# A nanobody at the strand surface of ribosomal protein uL14

A tyrosine on a β-strand, with alanine, valine and isoleucine nearby, marks the site considered here on the rosid large ribosomal subunit protein uL14x/uL14z/uL14y. All structures and binding effects below are computational estimates that await testing by experiment.

Target sequence: MSKRGRGGTSGNKFRMSLGLPVAATVNCADNTGAKNLYIISVKGIKGRLNRLPSACVGDMVMATVKKGKPDLRKKVLPAVIVRQRKPWRRKDGVFMYFEDNAGVIVNPKGEMKGSAITGPIGKECADLWPRIASAANAIV

Starting nanobody: EVQLVESGGGLVQPGRSLTLSCAASGFTSSIILLGWYRQAPGKQRELVAAIVDEIIVYADSVKGRFTISRDNAKNSIYLQMNSLRPEDTALYYCAAHPYGENRPYWGQGTQVTVSS

Computed backbone of the complex, before any changes:
Amino acid sequence: MSKRGRGGTSGNKFRMSLGLPVAATVNCADNTGAKNLYIISVKGIKGRLNRLPSACVGDMVMATVKKGKPDLRKKVLPAVIVRQRKPWRRKDGVFMYFEDNAGVIVNPKGEMKGSAITGPIGKECADLWPRIASAANAIV
Amino acid sequence: EVQLVESGGGLVQPGRSLTLSCAASGFTSSIILLGWYRQAPGKQRELVAAIVDEIIVYADSVKGRFTISRDNAKNSIYLQMNSLRPEDTALYYCAAHPYGENRPYWGQGTQVTVSS
Repeated sequence: MSKRGRGGTSGNKFRMSLGLPVAATVNCADNTGAKNLYIISVKGIKGRLNRLPSACVGDMVMATVKKGKPDLRKKVLPAVIVRQRKPWRRKDGVFMYFEDNAGVIVNPKGEMKGSAITGPIGKECADLWPRIASAANAIV
Repeated sequence: EVQLVESGGGLVQPGRSLTLSCAASGFTSSIILLGWYRQAPGKQRELVAAIVDEIIVYADSVKGRFTISRDNAKNSIYLQMNSLRPEDTALYYCAAHPYGENRPYWGQGTQVTVSS
């Protein structure tokens, strides 16, 4: 039986392709009233050599809302990336991609601000963020 | 053609202040994001302070100590860094994202070292 919370191997074998740098605009896939998100920083990556800030499915970012309800547009909000266009390779050798880039607004603990997600989310996101997974209609 | 030139870095004692400046040239459109990021050895580049459209943003670790400002006439931004701590030691980069571009431009960085 696999051990809880461990990867078991070292290295970057299953590192995802980073498709979403600082300044990328993504769709907002939740029902908060935000239409898109503008990425200003990427959270949670440590010990990396000279990496420019870029995100992939499952990463938490800090973003602003460029289109959407006025009360969302004047602040910086955490968000989690749920879909990306840039293909990435999974452990089984399958390459995955989505038709768009999308994120959902969360609090710092990863709890969604909205209650619903439009469209599918990547499994890598669902594995990391149980609250997001429970709001998703499809996990691919 | 687009250039970002940082200056003002140096070696300072804890508790002291520095002002960083970034001169921007060669832009033909308005700027969506203009700000400062920093990278310490062995860590990823992180946001310090930025002006995004009309929103001023600071990292939590620098709020109350650092102030970002902009001089539109000189196409420059500044970072006033007060009460510097050893953990502020990093290479500080200026970043600018013009409207219509896919990614921001980055400067070469200016080193700030806070040490006794």

Numbering is sequential along each chain, without an antibody scheme. Initially, the binder's Ile32, Leu33, Val52 and His97 surround target Tyr38, and His97 hydrogen-bonds to it. Framework Tyr37 lies against target Val22 and hydrogen-bonds to the backbone of target Ile40.

## The loops around target Tyr38 and Ala23

The first variant is Leu33→Ile/Ile55→Leu. Leu33, in CDR1, rests on target Tyr38 and Ile40, while Ile55, in CDR2, meets target Lys74. The pair ranks far worse than the start, and the model cannot place the binder reliably. Both changes only move a branch point, which suggests that shape matters at one or both positions.

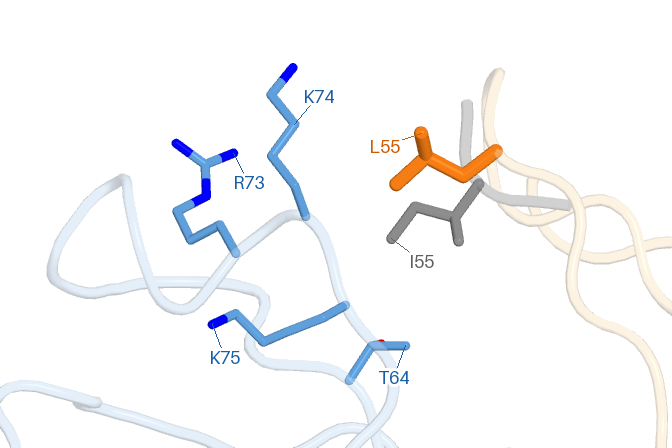
Ile55→Leu, with the old side chain in gray, the new one in orange, and target Thr64, Arg73, Lys74 and Lys75 in blue. Dashes in these pictures mark polar contacts in a single prediction; only those that persist from model to model count as bonds in the text.

Pro104→Gly replaces a CDR3 proline that sits against target Ala23. This change is predicted to destabilize the complex greatly. No dependable arrangement emerges, perhaps because glycine both removes the side-chain contact and loosens the loop.

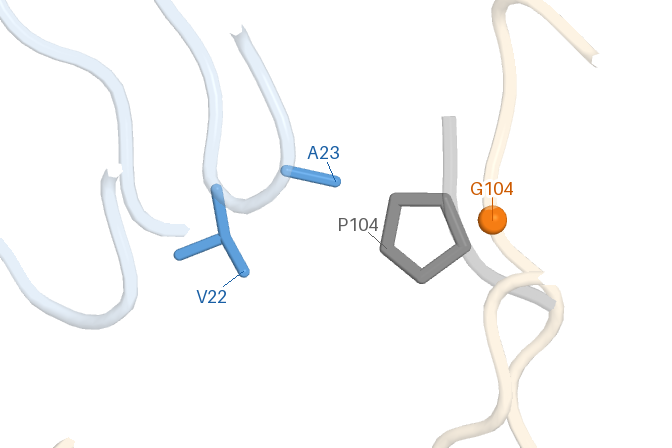
Pro104→Gly beside target Val22 and Ala23.

Leu33→Tyr/Pro104→Leu enlarges two binder residues, the first in contact with target Tyr38 and Ile40, the second with Ala23. By the model, the variant is less likely to bind than the start. Its placement is uncertain, so contacts cannot explain the loss.

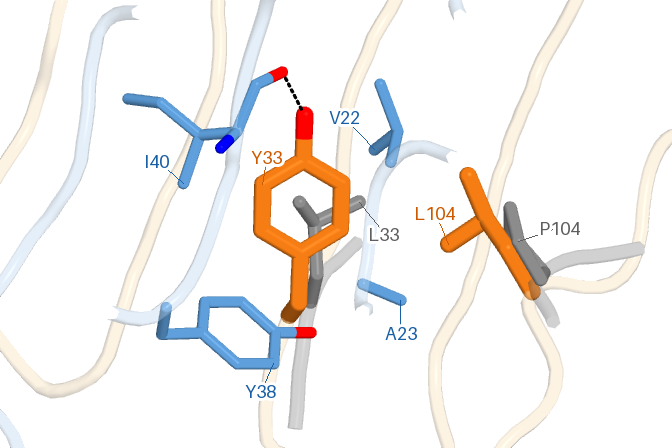
Leu33→Tyr/Pro104→Leu with target Val22, Ala23, Tyr38 and Ile40.

Leu33→Tyr alone puts an aromatic ring where leucine meets target Tyr38 and Ile40. It ranks far worse than the start and yields no trustworthy complex. Tyrosine may be too bulky for the space that leucine fills.

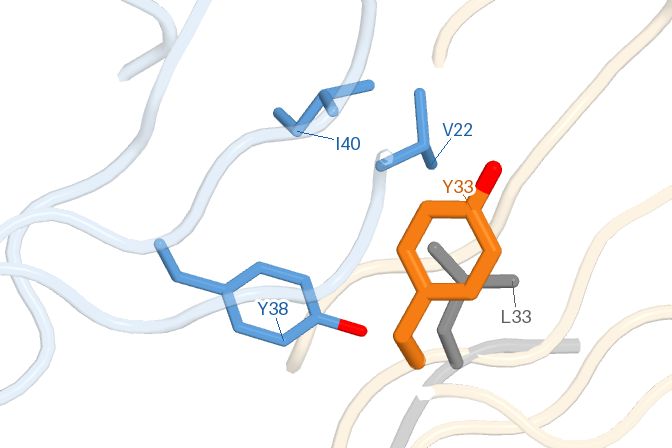
Leu33→Tyr near target Val22, Tyr38 and Ile40.

Pro104→Lys exchanges the proline on target Ala23 for a long, charged side chain. Binding becomes much less likely by the model, which finds no convincing orientation. A charge is plausibly unwelcome beside the target's nonpolar Val22 and Ala23. The start remains the best design so far.

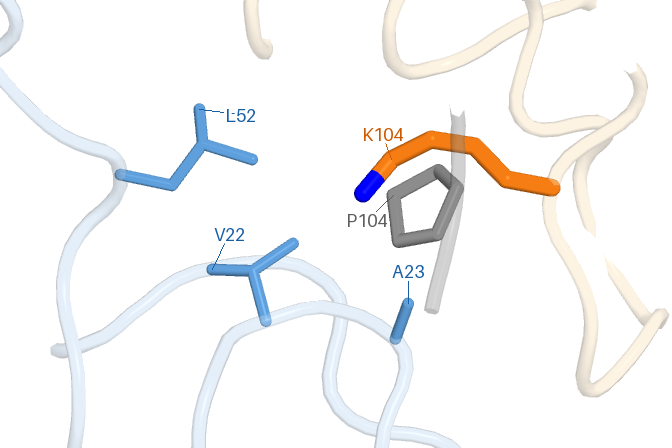
Pro104→Lys with target Val22, Ala23 and Leu52.

## The Ile40 patch and neighboring positions

Asp53→Glu/Val57→Tyr alters CDR2, where Asp53 has no consistent partner and Val57 touches target Ile40 and Val76. Together the changes are predicted to stabilize the complex, and both are carried forward. Tyr57 keeps the valine's contacts and also reaches target Met62, while Glu53 remains unengaged. Binder Leu47 gains contact with target Ile40 as binder Leu33 loses it. The ring probably covers this hydrophobic patch more fully, although neither change is tested alone.

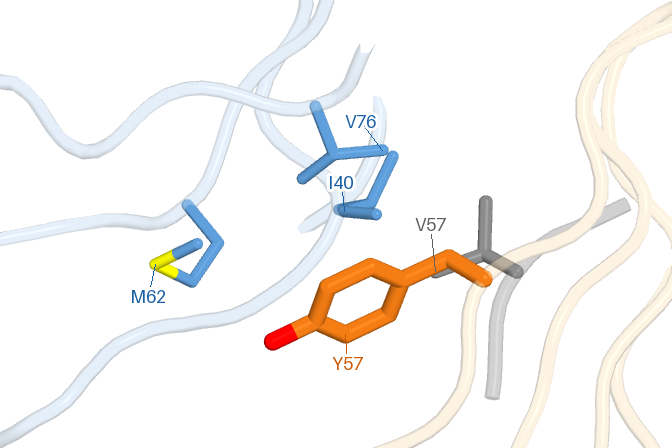
Val57→Tyr with target Ile40, Met62 and Val76.

Pro104→Ala trims the proline, which now lies against both Val22 and Ala23 of the target. The variant ranks far worse than the best design so far. Alanine only grazes Ala23, and binder Leu33 and Val52 lose their hold on target Tyr38, though Leu33 regains Ile40. The cost may therefore come from a shift across the wider interface.

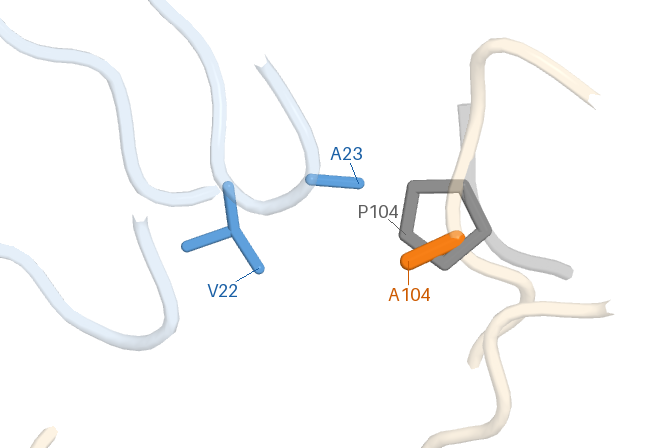
Pro104→Ala next to target Val22 and Ala23.

Leu34→Ser changes a CDR1 residue with no persistent target contact. This variant ranks better and becomes the best design so far. Serine makes no such contact either, so any benefit is presumably indirect, perhaps through how the nanobody supports its loops.

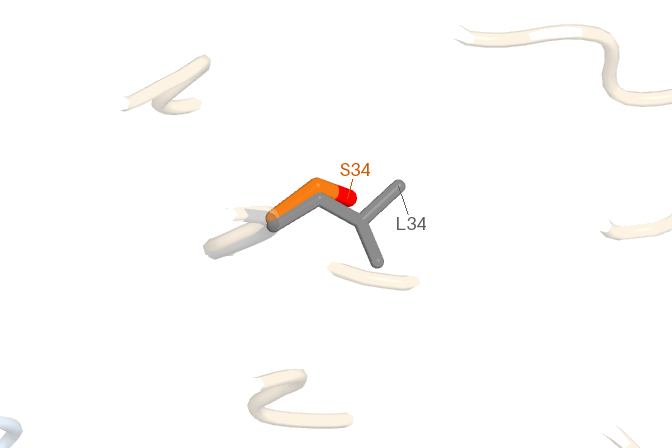
Leu34→Ser, with no target residue near enough to be drawn.

## The lysine-rich edge and the Val22 patch

Ile55→Arg/Asn102→Asp introduces two charges. Ile55 now contacts target Thr64, Lys74 and Lys75, whereas Asn102, in CDR3, has no regular partner. The predicted result is a strongly destabilized complex. Arg55 lies along target Arg73 and Lys74 and hydrogen-bonds to the Arg73 backbone, while Asp102 brushes target Ala23. Losing the Thr64 and Lys75 contacts and adding positive charge to a basic region may outweigh the new bond, but Asp102 could also contribute.

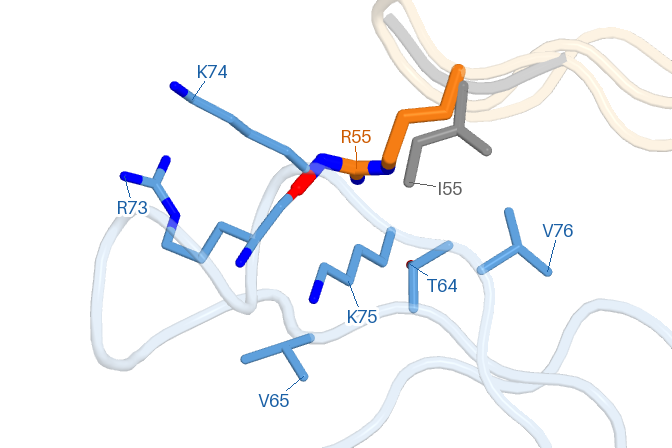
Ile55→Arg among target Thr64, Arg73, Lys74, Lys75 and Val76.

Glu53→Val removes an acidic side chain that just reaches target Lys66. The model rates this variant less likely to bind. Valine finds no lasting contact, and binder Ile55 leaves target Thr64, although framework Gln44 gains a hydrogen bond to the backbone of target Lys46. Lost attraction to Lys66 is a reasonable explanation.

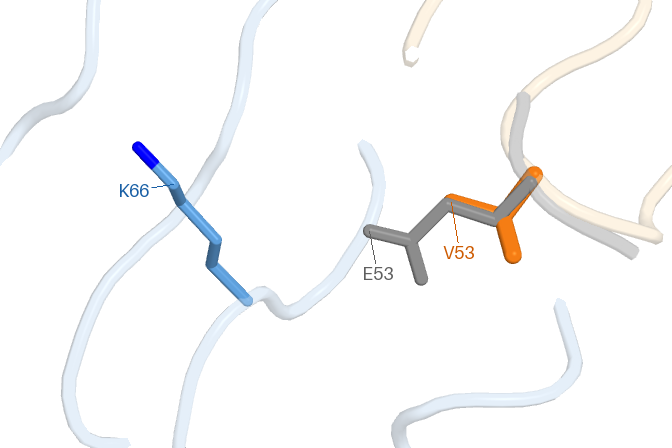
Glu53→Val near target Lys66.

Pro104→Ala is next made with Ser34 present, again replacing a proline that rests on target Val22 and Ala23. It ranks better than the best design so far and is kept. Alanine touches both residues lightly, framework Trp106 settles against target Val22, and binder Tyr57 loses target Ile40. Only Leu34→Ser separates this variant from the earlier alanine variant, so the effect at position 104 appears to depend on position 34. Serine may permit a seating in which the smaller residue lets Trp106 approach.

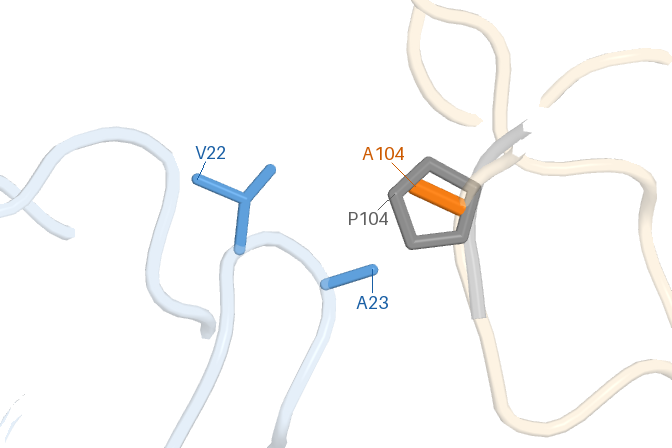
Pro104→Ala alongside target Val22 and Ala23.

## From target Lys74 to the strand surface

Ile55→Trp places the largest aromatic side chain where isoleucine meets target Thr64 and Lys74. The change is predicted to destabilize the complex severely, and the binding geometry is left unresolved. The indole may simply not fit.

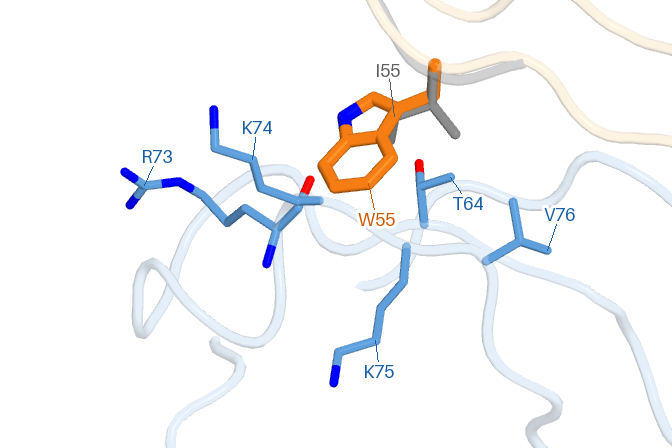
Ile55→Trp with target Thr64 and Arg73 through Val76.

Ile55→Phe offers a smaller ring at the same contact with target Thr64 and Lys74. It ranks far worse than the best design so far, also without a reliable placement. Together with the leucine and arginine variants, each of which carries a second change, this suggests a preference for isoleucine's compact, β-branched shape.

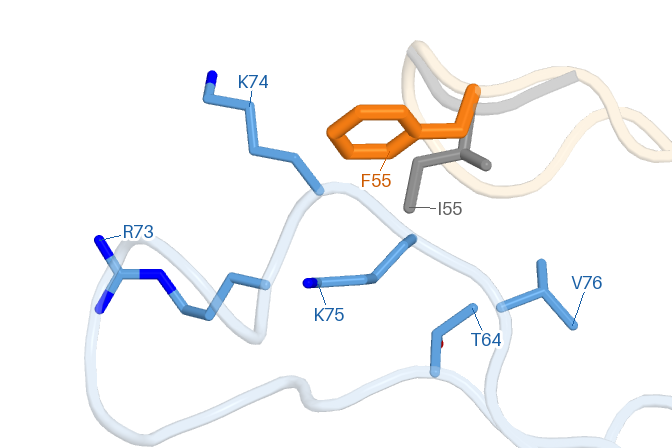
Ile55→Phe with target Thr64 and Arg73 through Val76.

Glu54→Gln neutralizes a CDR2 residue in marginal contact with target Lys74. The ranking is essentially unchanged, and Glu54 stays. Glutamine has no stable partner, while framework Gln39 picks up target Leu49. The charge at position 54 seems to matter little.

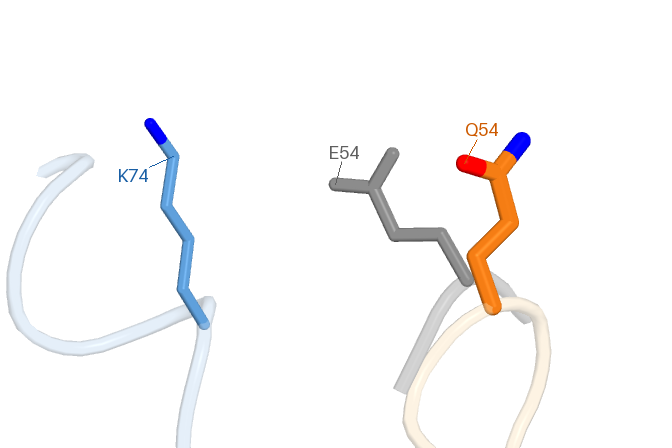
Glu54→Gln near target Lys74.

Tyr57→Ile/His97→Tyr changes two binder rings. Tyr57 covers target Met62 and Val76, and His97 contacts target Ala23 and Tyr38, hydrogen-bonding to the latter. By the model, this variant is far less likely to bind, and its position on the target is unclear. Isoleucine may cover too little of the patch, or tyrosine may crowd Tyr38 and disrupt the hydrogen bond; the effects cannot be separated.

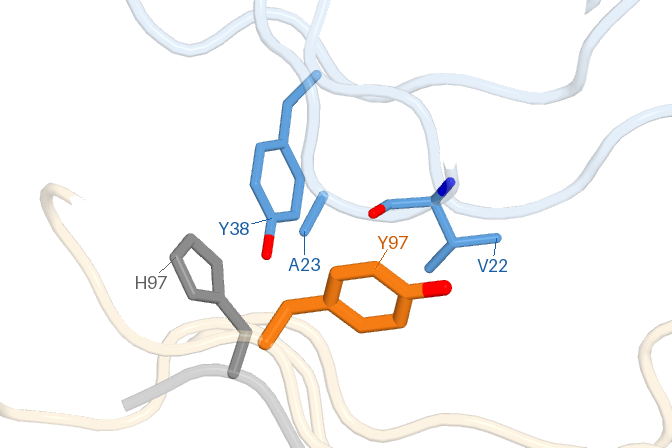
His97→Tyr with target Val22, Ala23 and Tyr38.

## The interface as a whole

The best design overall carries Leu34→Ser/Asp53→Glu/Val57→Tyr/Pro104→Ala. It ranks far better than the start, and its interface is predicted with confidence.

Final nanobody: EVQLVESGGGLVQPGRSLTLSCAASGFTSSIILSGWYRQAPGKQRELVAAIVEEIIYYADSVKGRFTISRDNAKNSIYLQMNSLRPEDTALYYCAAHPYGENRAYWGQGTQVTVSS

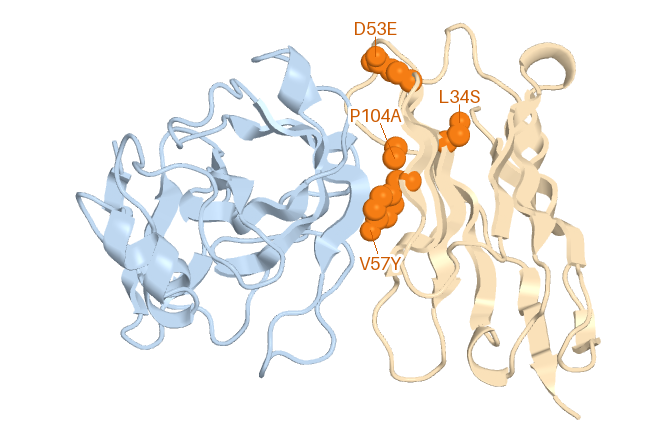
The final complex, with the target in pale blue, the binder in pale orange, and side chains that differ from the start as orange spheres.

The predictions favor a binder that surrounds target Tyr38 with aliphatic side chains at positions 32, 33 and 52 and a hydrogen-bonding histidine at 97. The framework extends this surface, with Tyr37 and Trp106 on target Val22 and Leu47 on target Ile40 and Ser41. Binder Tyr37 and Gln44 also hydrogen-bond to the target backbone at Ile40 and Gly44, respectively. These framework positions, like 32 and 52, are never varied.

In CDR2, the favored combination is tyrosine at 57 over target Met62 and Val76, isoleucine at 55 against target Thr64 and Lys74, and glutamate at 53, which forms a salt bridge with target Lys66 in the final model. Serine is preferred to leucine at 34, and alanine at 104 outranks proline only alongside that serine. In the backgrounds examined, the predictions argue against tyrosine at 33, valine at 53, aromatic rings at 55, and glycine or lysine at 104.